# Reading the interface between a minibinder and a DUF302 protein

Target, a DUF302 domain-containing protein: MQYGYKKNLDLPFLEAVEKTKKELMNEGFGVLTEINLKATLKNKLGVDYPECIIFGACNPQFAYSSLLAENGISLFLPCNVVVQEEEGQVSVSTILPRILAKVIGNRRLSKISKIVEGKLKKVVDSVS

Starting binder, 75 residues: SRELFRRARRMLADVADDDSLTKSEALRRLRAALSVLLDALEDDEDDDDEEMIAAYERFYDRFAEVNDRALRLPN

A model of the two together, with the target as the first chain:
């Protein structure tokens, strides 16, 4: 079962980060959290990890609708979007929310998750 | 489910078209429209109807536009 959607980018890492934030906003997602894993691992463990930034993206009307449909969905909010560099290759990836809706079996969540997933895929596809 | 969806769409349009609403009145009606949409989603037994999923998406897109406008209204 595929849990993520990923695209390789022909962009410098910092440009990919900025364009990803822009495309998230274009699809109505606010960036609520930002985790720099490279910096965190250097600071906490002294490890030189490759570039990796995790965005917590939230589209408020979908988040609210999902919470009304299933209160426990809060464990999975916000949606993670990751920009990273692996062996010189920059990529952007997102979680696929359809997996969660299928496990819970909630009809409202199934439809909401398909809409959210379509928008997140559009974000990834639009970063260039 | 189509009757519920049409009702939700009419409720949203009514908020968009009413220039006399205060911020709190508009937001209350928007929440009510969204509640009716959720009823439509529950009543719709077909999770794989791509045409209906696209229609629900357009509703959410329009909802976001109307909601952003409502947040700028005076209390």
């Amino acid at each position: 079962m595929q849990y993520g959607y990923k695209k390789n980018l022909d962009l410098p890492f910092l440009e990919a980060v900025e364009k990803t934030k822009k495309e998230l906003m274009n699809e109505g997602f606010g960036v609520l959290t930002e985790i720099n894993l490279k910096a965190t691992l250097k600071n906490k463990l002294g490890v030189d990890y490759p570039e990796c930034i995790i965005f917590g993206a939230c589209n408020p009307q979908f988040a609210y609708s999902s919470l009304l449909a299933e209160n426990g969905i809060s464990l999975f909010l916000p949606c993670n979007v990751v920009v990273q560099e692996e062996e010189g290759q920059v990529s952007v990836s997102t979680i696929l929310p359809r997996i969660l809706a299928k496990v819970i079996g909630n009809r409202r969540l199934s439809k909401i998750s398909k809409i959210v997933e379509g928008k997140l895929k559009k974000v990834v596809d639009s970063v260039s | 489910s189509r009757e519920l969806f049409r009702r939700a769409r009419r409720m949203l349009a009514d908020v968009a078209d009413d220039d006399s609403l205060t911020k709190s009145e508009a937001l209350r009606r928007l929440r009510a429209a969204l509640s009716v949409l959720l009823d439509a989603l529950e009543d719709d037994e077909d999770d794989d109807d791509e045409e209906m999923i696209a229609a629900y998406e357009r509703f959410y897109d329009r909802f976001a536009e109307v909601n952003d406008r409502a947040l700028r209204l005076p209390n």

The site spans two helical stretches of the target. One presents Q61, F62, Y64, S65 and L68. The other surrounds I112 and I115 with positively charged R107, R108, K111, K114 and K119. The binder meets them with helix 2, helix 3 and the acidic loop between these helices.

All structures and outcomes here are computed rather than measured, so experiments might disagree. Each variant is made from the running best and compared with it, and only improvements are carried forward.

## The two contact helices

Is binding enhanced by L to F at position 34?

Prediction: No, it is diminished. In helix 2, binder L34 rests against target Y64, while F34 also reaches target Q61 and S65. The ring may fit poorly beside these polar residues, despite touching more of the surface.

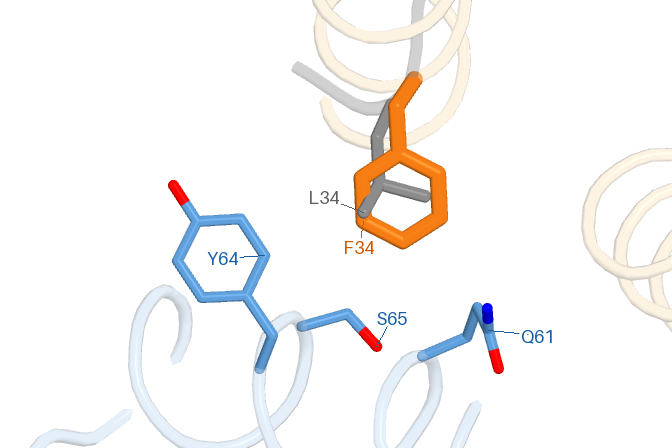
L to F at position 34 beside target Q61, Y64 and S65, with the old side chain gray, the new one orange and target residues blue. The close-ups each come from a single predicted structure, whose polar contacts are dashed; the discussion ignores those that don't recur across predictions.

How would you characterise the joint impact of L to I at position 34, E to Q at 42 and F to I at 63?

Prediction: The bound state is stabilised, and this variant becomes the running best. Binder I34 still meets target Y64, now joined by binder R31, and I63 in helix 3 still meets target Q61. Binder Q42 in helix 2 gives up the salt bridge to target R108 but stays against it. No single replacement can be credited.

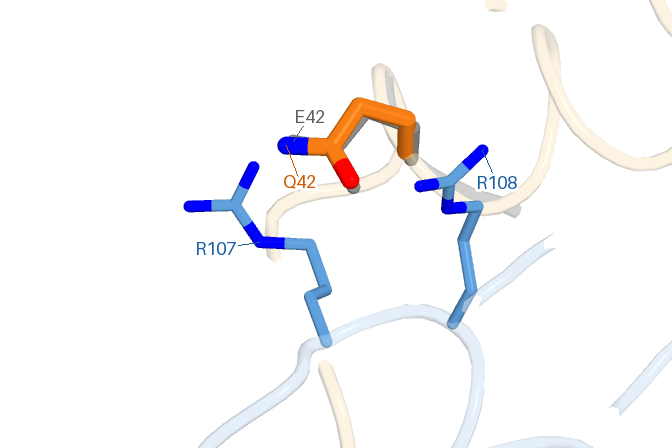
E to Q at position 42, with target R107 and R108.

Is E to R at position 57 cause for concern or for optimism?

Prediction: Concern, as binding is expected to worsen. Binder E57 in helix 3 lies against target I115 and forms a salt bridge with target K119. Arginine keeps only the I115 contact, so reversing the charge probably costs a useful attraction.

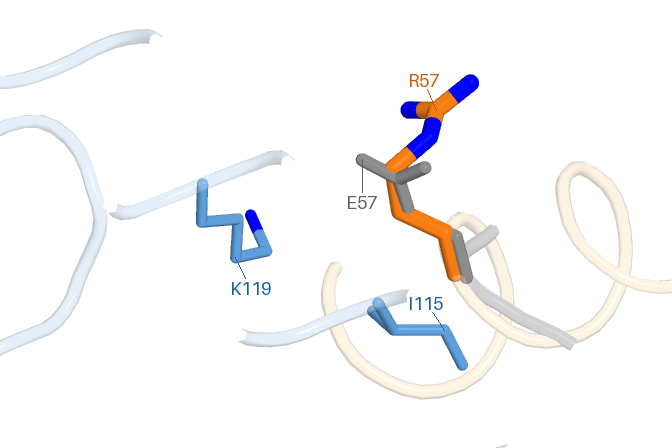
E to R at position 57, with target I115 and K119.

How does E to W at position 57 alter the interaction?

Prediction: It is greatly diminished. Tryptophan covers target I115, G118 and K119 and hydrogen bonds to the I115 backbone, but the salt bridge disappears and contacts shift elsewhere. Extra surface apparently cannot repay the lost charge pair and the disturbance.

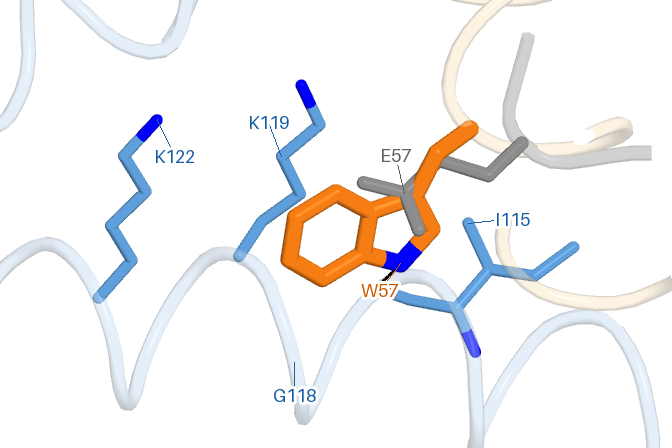
E to W at position 57, with target I115, G118, K119 and K122.

Does combining E to D at position 45, Y to N at 56 and A to I at 64 improve or worsen binding?

Prediction: It worsens it greatly. Beforehand, binder Y56 in helix 3 lies against target K111, while binder E45 in the loop and A64 in helix 3 only graze target R107 and Q61, respectively. The variant cannot be placed reliably on the target, so contacts cannot explain the loss.

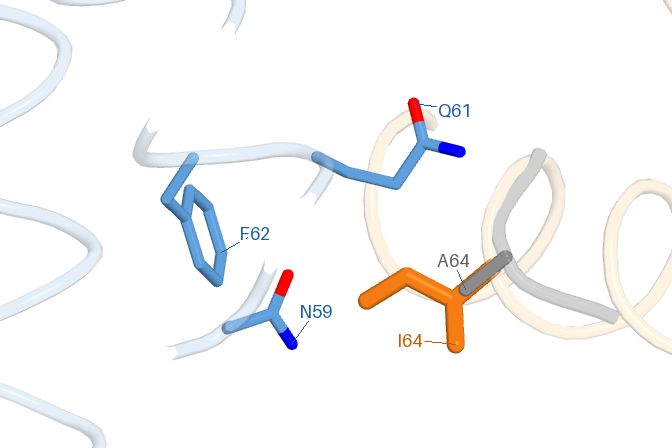
A to I at position 64, with target N59, Q61 and F62.

## Helix 2 and its neighbours

What is the verdict on L to W at position 41?

Prediction: Strongly detrimental. Binder L41 sits among target R108, K111 and I112. Tryptophan touches the same residues but loses the backbone hydrogen bond to K111, and neighbouring contacts rearrange. The rigid double ring is probably too bulky here.

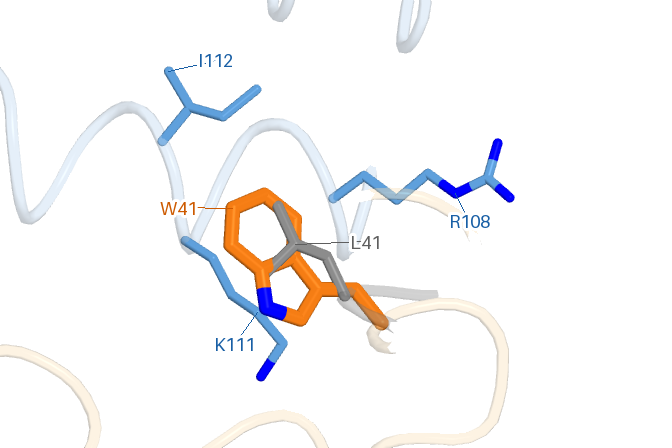
L to W at position 41, with target R108, K111 and I112.

Is binding enhanced by I to Q at position 34, L to I at 41 and Y to A at 60?

Prediction: No, it is greatly diminished. Binder Y60 in helix 3 spans target Q61, F62, S65 and I115 and hydrogen bonds to S65, whereas alanine reaches only F62. Binder I41 retains only its packing against target K111. Binder Q34 adds hydrogen bonds to target S65 and the Q61 backbone, but these seem unable to offset the lost packing.

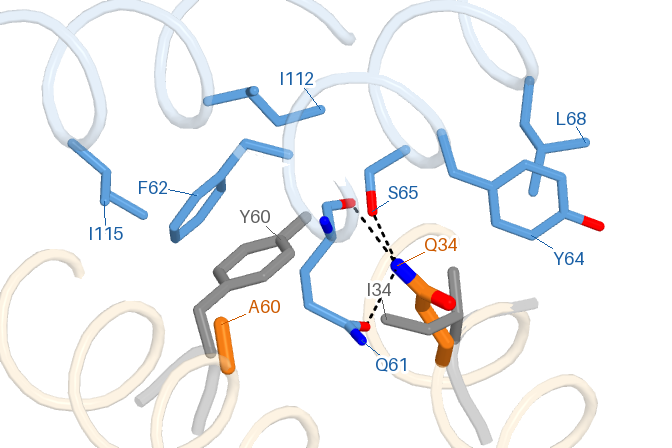
Y to A at position 60 and I to Q at 34, with target Q61, F62, Y64, S65 and I115.

How would you characterise the impact of L to M at position 41?

Prediction: The bound state is stabilised, and M41 joins the running best. Methionine keeps leucine's contacts with target R108, K111 and I112, including the backbone hydrogen bond to K111. The unchanged contacts do not explain the gain, though a flexible, unbranched chain may settle more comfortably into this space.

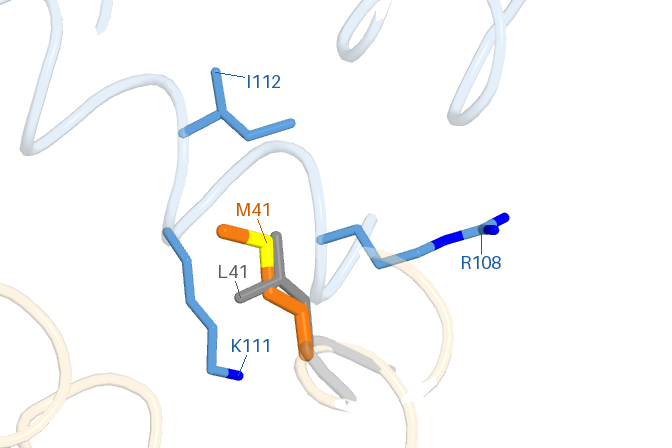
L to M at position 41, with target R108, K111 and I112.

Should E to A at position 57, Y to F at 60 and N to T at 67 worry or encourage a designer?

Prediction: Worry is warranted, since modelled binding worsens. Binder A57 loses the salt bridge to target K119, and binder F60 lacks the hydroxyl that bonds to target S65. Further along helix 3, T67 gains a hydrogen bond to target Q61. Either loss could matter, but their effects are not separated.

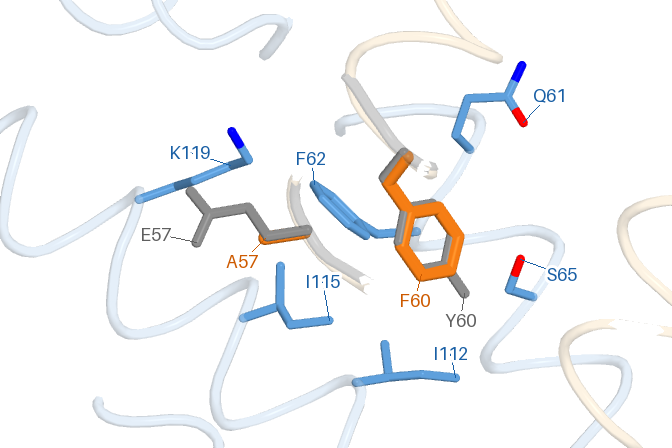
Y to F at position 60 and E to A at 57, with target F62, S65, I115 and K119.

How does S to L at position 35 alter the interaction?

Prediction: It is diminished. Serine and leucine alike only skim target L68 from helix 2, so the larger hydrophobic chain gains little. Binder L38 also loses contact with target S65, although the cause of the decline remains unclear.

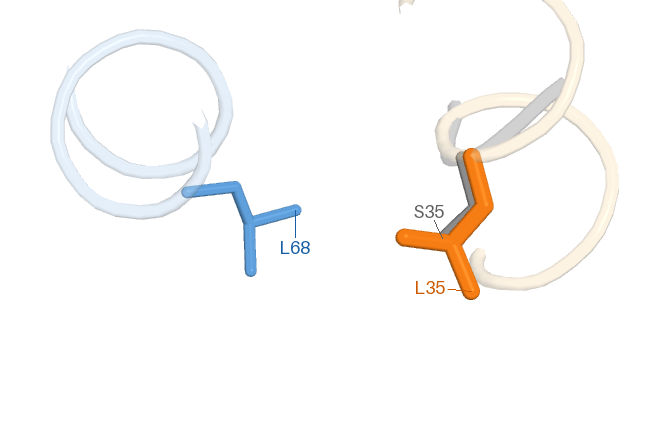
S to L at position 35, with target L68.

## The acidic loop and its flanking helices

Does D to I at position 48 improve or worsen binding?

Prediction: It worsens it. Binder D48 forms a salt bridge with target K114, whereas isoleucine leans on target K111. Loop contacts reorganise, and binder D47 loses its links to both lysines. An acidic side chain appears better suited to this positive patch.

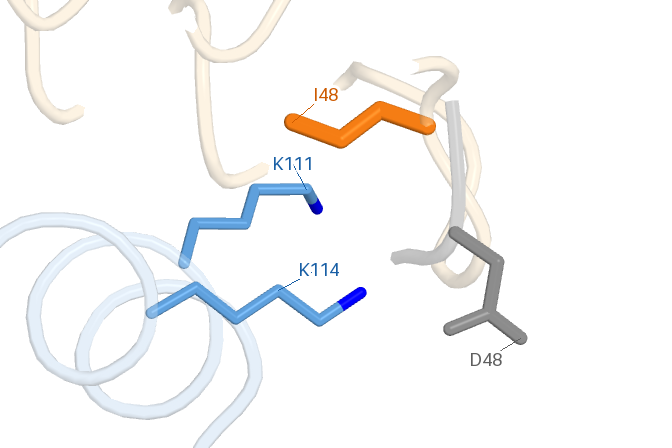
D to I at position 48, with target K111 and K114.

What is the verdict on Y to F at position 60, D to E at 61 and N to T at 67?

Prediction: Detrimental. Binder E61 preserves the salt bridge to target K119, and binder T67 hydrogen bonds to target Q61. Binder F60 trades contact with target Q61 for I112 and again loses the hydrogen bond to target S65. The missing hydroxyl is a plausible cause, but T67 accompanies it in both variants.

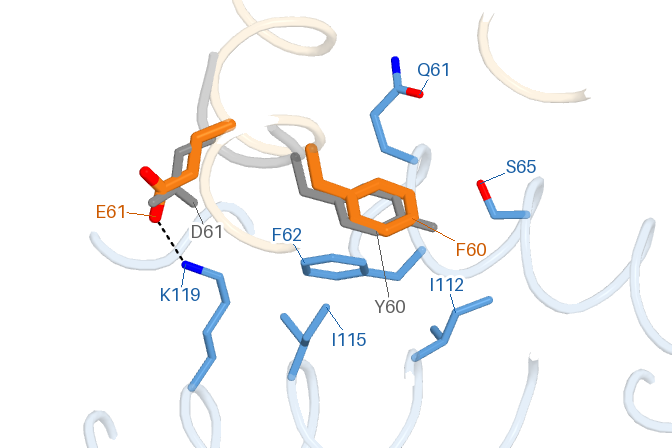
Y to F at position 60 and D to E at 61, with target Q61, S65, I112 and K119.

Is binding enhanced by I to H at position 34, D to K at 47 and I to S at 53?

Prediction: No, it is diminished. Binder H34 adds hydrogen bonds to target Q61 and S65. However, binder K47 loses the salt bridge to target K111, and S53 in helix 3 no longer reaches that lysine. Binder D48 also loses its bridge to target K114. Placing a positive charge among these lysines may unsettle the loop.

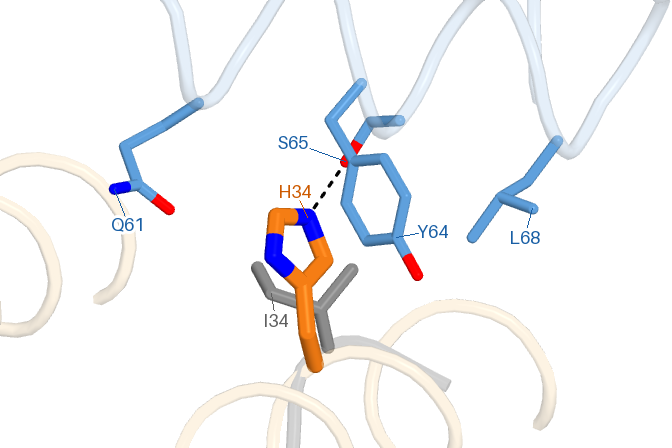
I to H at position 34, with target Q61, Y64, S65 and L68.

How would you characterise the joint impact of L to Q at position 38, D to E at 47 and Y to H at 56?

Prediction: The bound state is strongly destabilised. In helix 2, Q38 keeps leucine's contacts with target S65, L68 and R108 and adds hydrogen bonds. Binder E47, H56 and I53 all lose their hold on target K111. That loss may contribute, as may the cost of stripping water from glutamine.

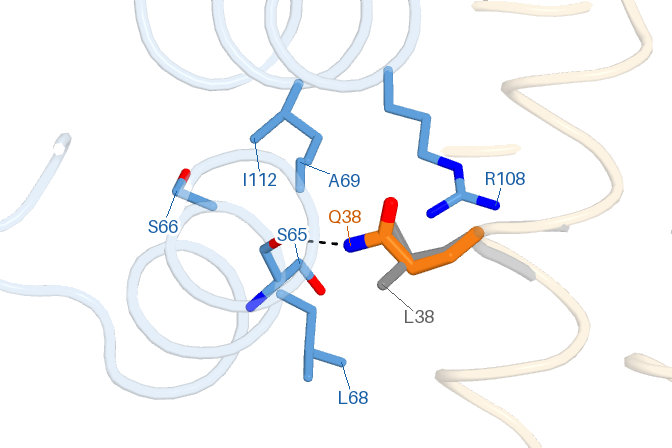
L to Q at position 38, with target S65, L68 and R108.

## Helix 3 and the wider interface

Are Q to W at position 42, E to D at 57 and N to Y at 67 grounds for hope or for concern?

Prediction: Concern, as binding is expected to worsen sharply. Binder W42 loses glutamine's hydrogen bond to target R108, while the shorter D57 keeps its salt bridge to target K119 but no longer lies against it. Binder Y67 meets target Q61, which binder I63 stops touching. Several changes may add up.

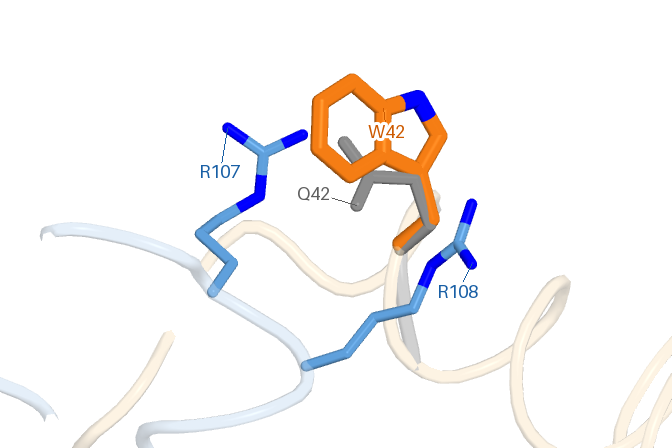
Q to W at position 42, with target R107 and R108.

How does N to Y at position 67 alone alter the interaction?

Prediction: It is diminished. Binder N67 only brushes target Q61, and tyrosine makes fuller contact, so the contacts offer no clear explanation. The milder decline suggests that the replacements at 42 or 57 add to the preceding variant's loss.

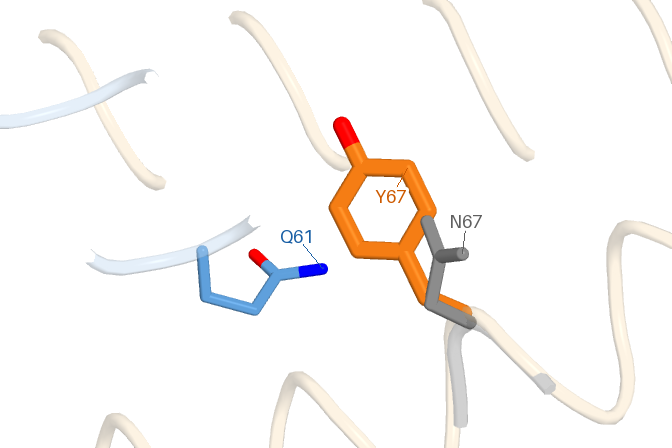
N to Y at position 67, with target Q61.

Does combining L to Y at position 38, D to E at 48 and D to G at 61 improve or worsen binding?

Prediction: It worsens it greatly. In the running best, binder L38 nestles among target S65, L68 and R108, while binder D48 and D61 pair with target K114 and K119, respectively. No dependable bound arrangement emerges for the variant. Crowding by tyrosine and helix loosening by glycine are only possibilities.

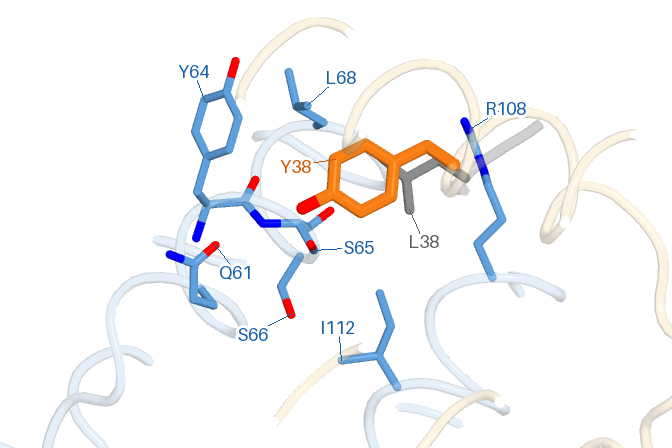
L to Y at position 38, with the variant laid onto the earlier design's pose beside target S65, L68 and R108.

What is the verdict on Y to R at position 56?

Prediction: Strongly detrimental. Binder Y56 lies against target K111. Arginine instead contacts target I115 and puts its positive charge near K111, against which binder D44 and I53 no longer pack. Repulsion is a likely contributor, together with loss of the ring.

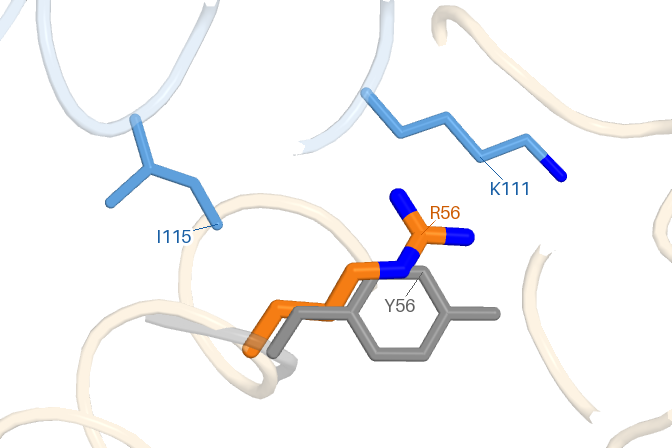
Y to R at position 56, with target K111 and I115.

## The whole interface

The best design overall carries L to I at position 34, L to M at 41, E to Q at 42 and F to I at 63. It is predicted to bind better than the start, with a confidently modelled interface.

Final binder: SRELFRRARRMLADVADDDSLTKSEALRRLRAAISVLLDAMQDDEDDDDEEMIAAYERFYDRIAEVNDRALRLPN

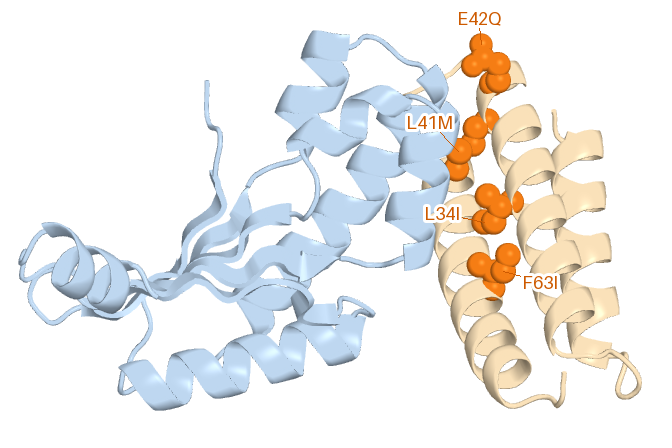
The final complex, with the target pale blue, the binder pale orange and side chains that differ from the start as orange spheres.

On binder helix 2, the predictions favor moderately sized hydrophobic side chains: I34 against target Y64, L38 against target L68, and M41 among target R108, K111 and I112. Methionine at 41 is the only gain isolated on its own, while binder I34, Q42 and I63 are supported as a group.

On helix 3, they favor keeping Y56 against target K111 and Y60 across target F62 and I115, with its hydroxyl bonded to target S65. Acidic binder residues complete the interface: D47 and D48 face target K111 and K114, and E57 and D61 face target K119. The evidence for binder positions 38, 47, 60 and 61 comes only from combined replacements.

The predictions disfavor aromatic rings at binder positions 34, 41, 57 and 67, positive charge near the target's lysines, and trading the acids at 48 or 57 for hydrophobic bulk. Added contacts alone are a poor guide, since modelled binding here seems to depend more on matching shape and charge.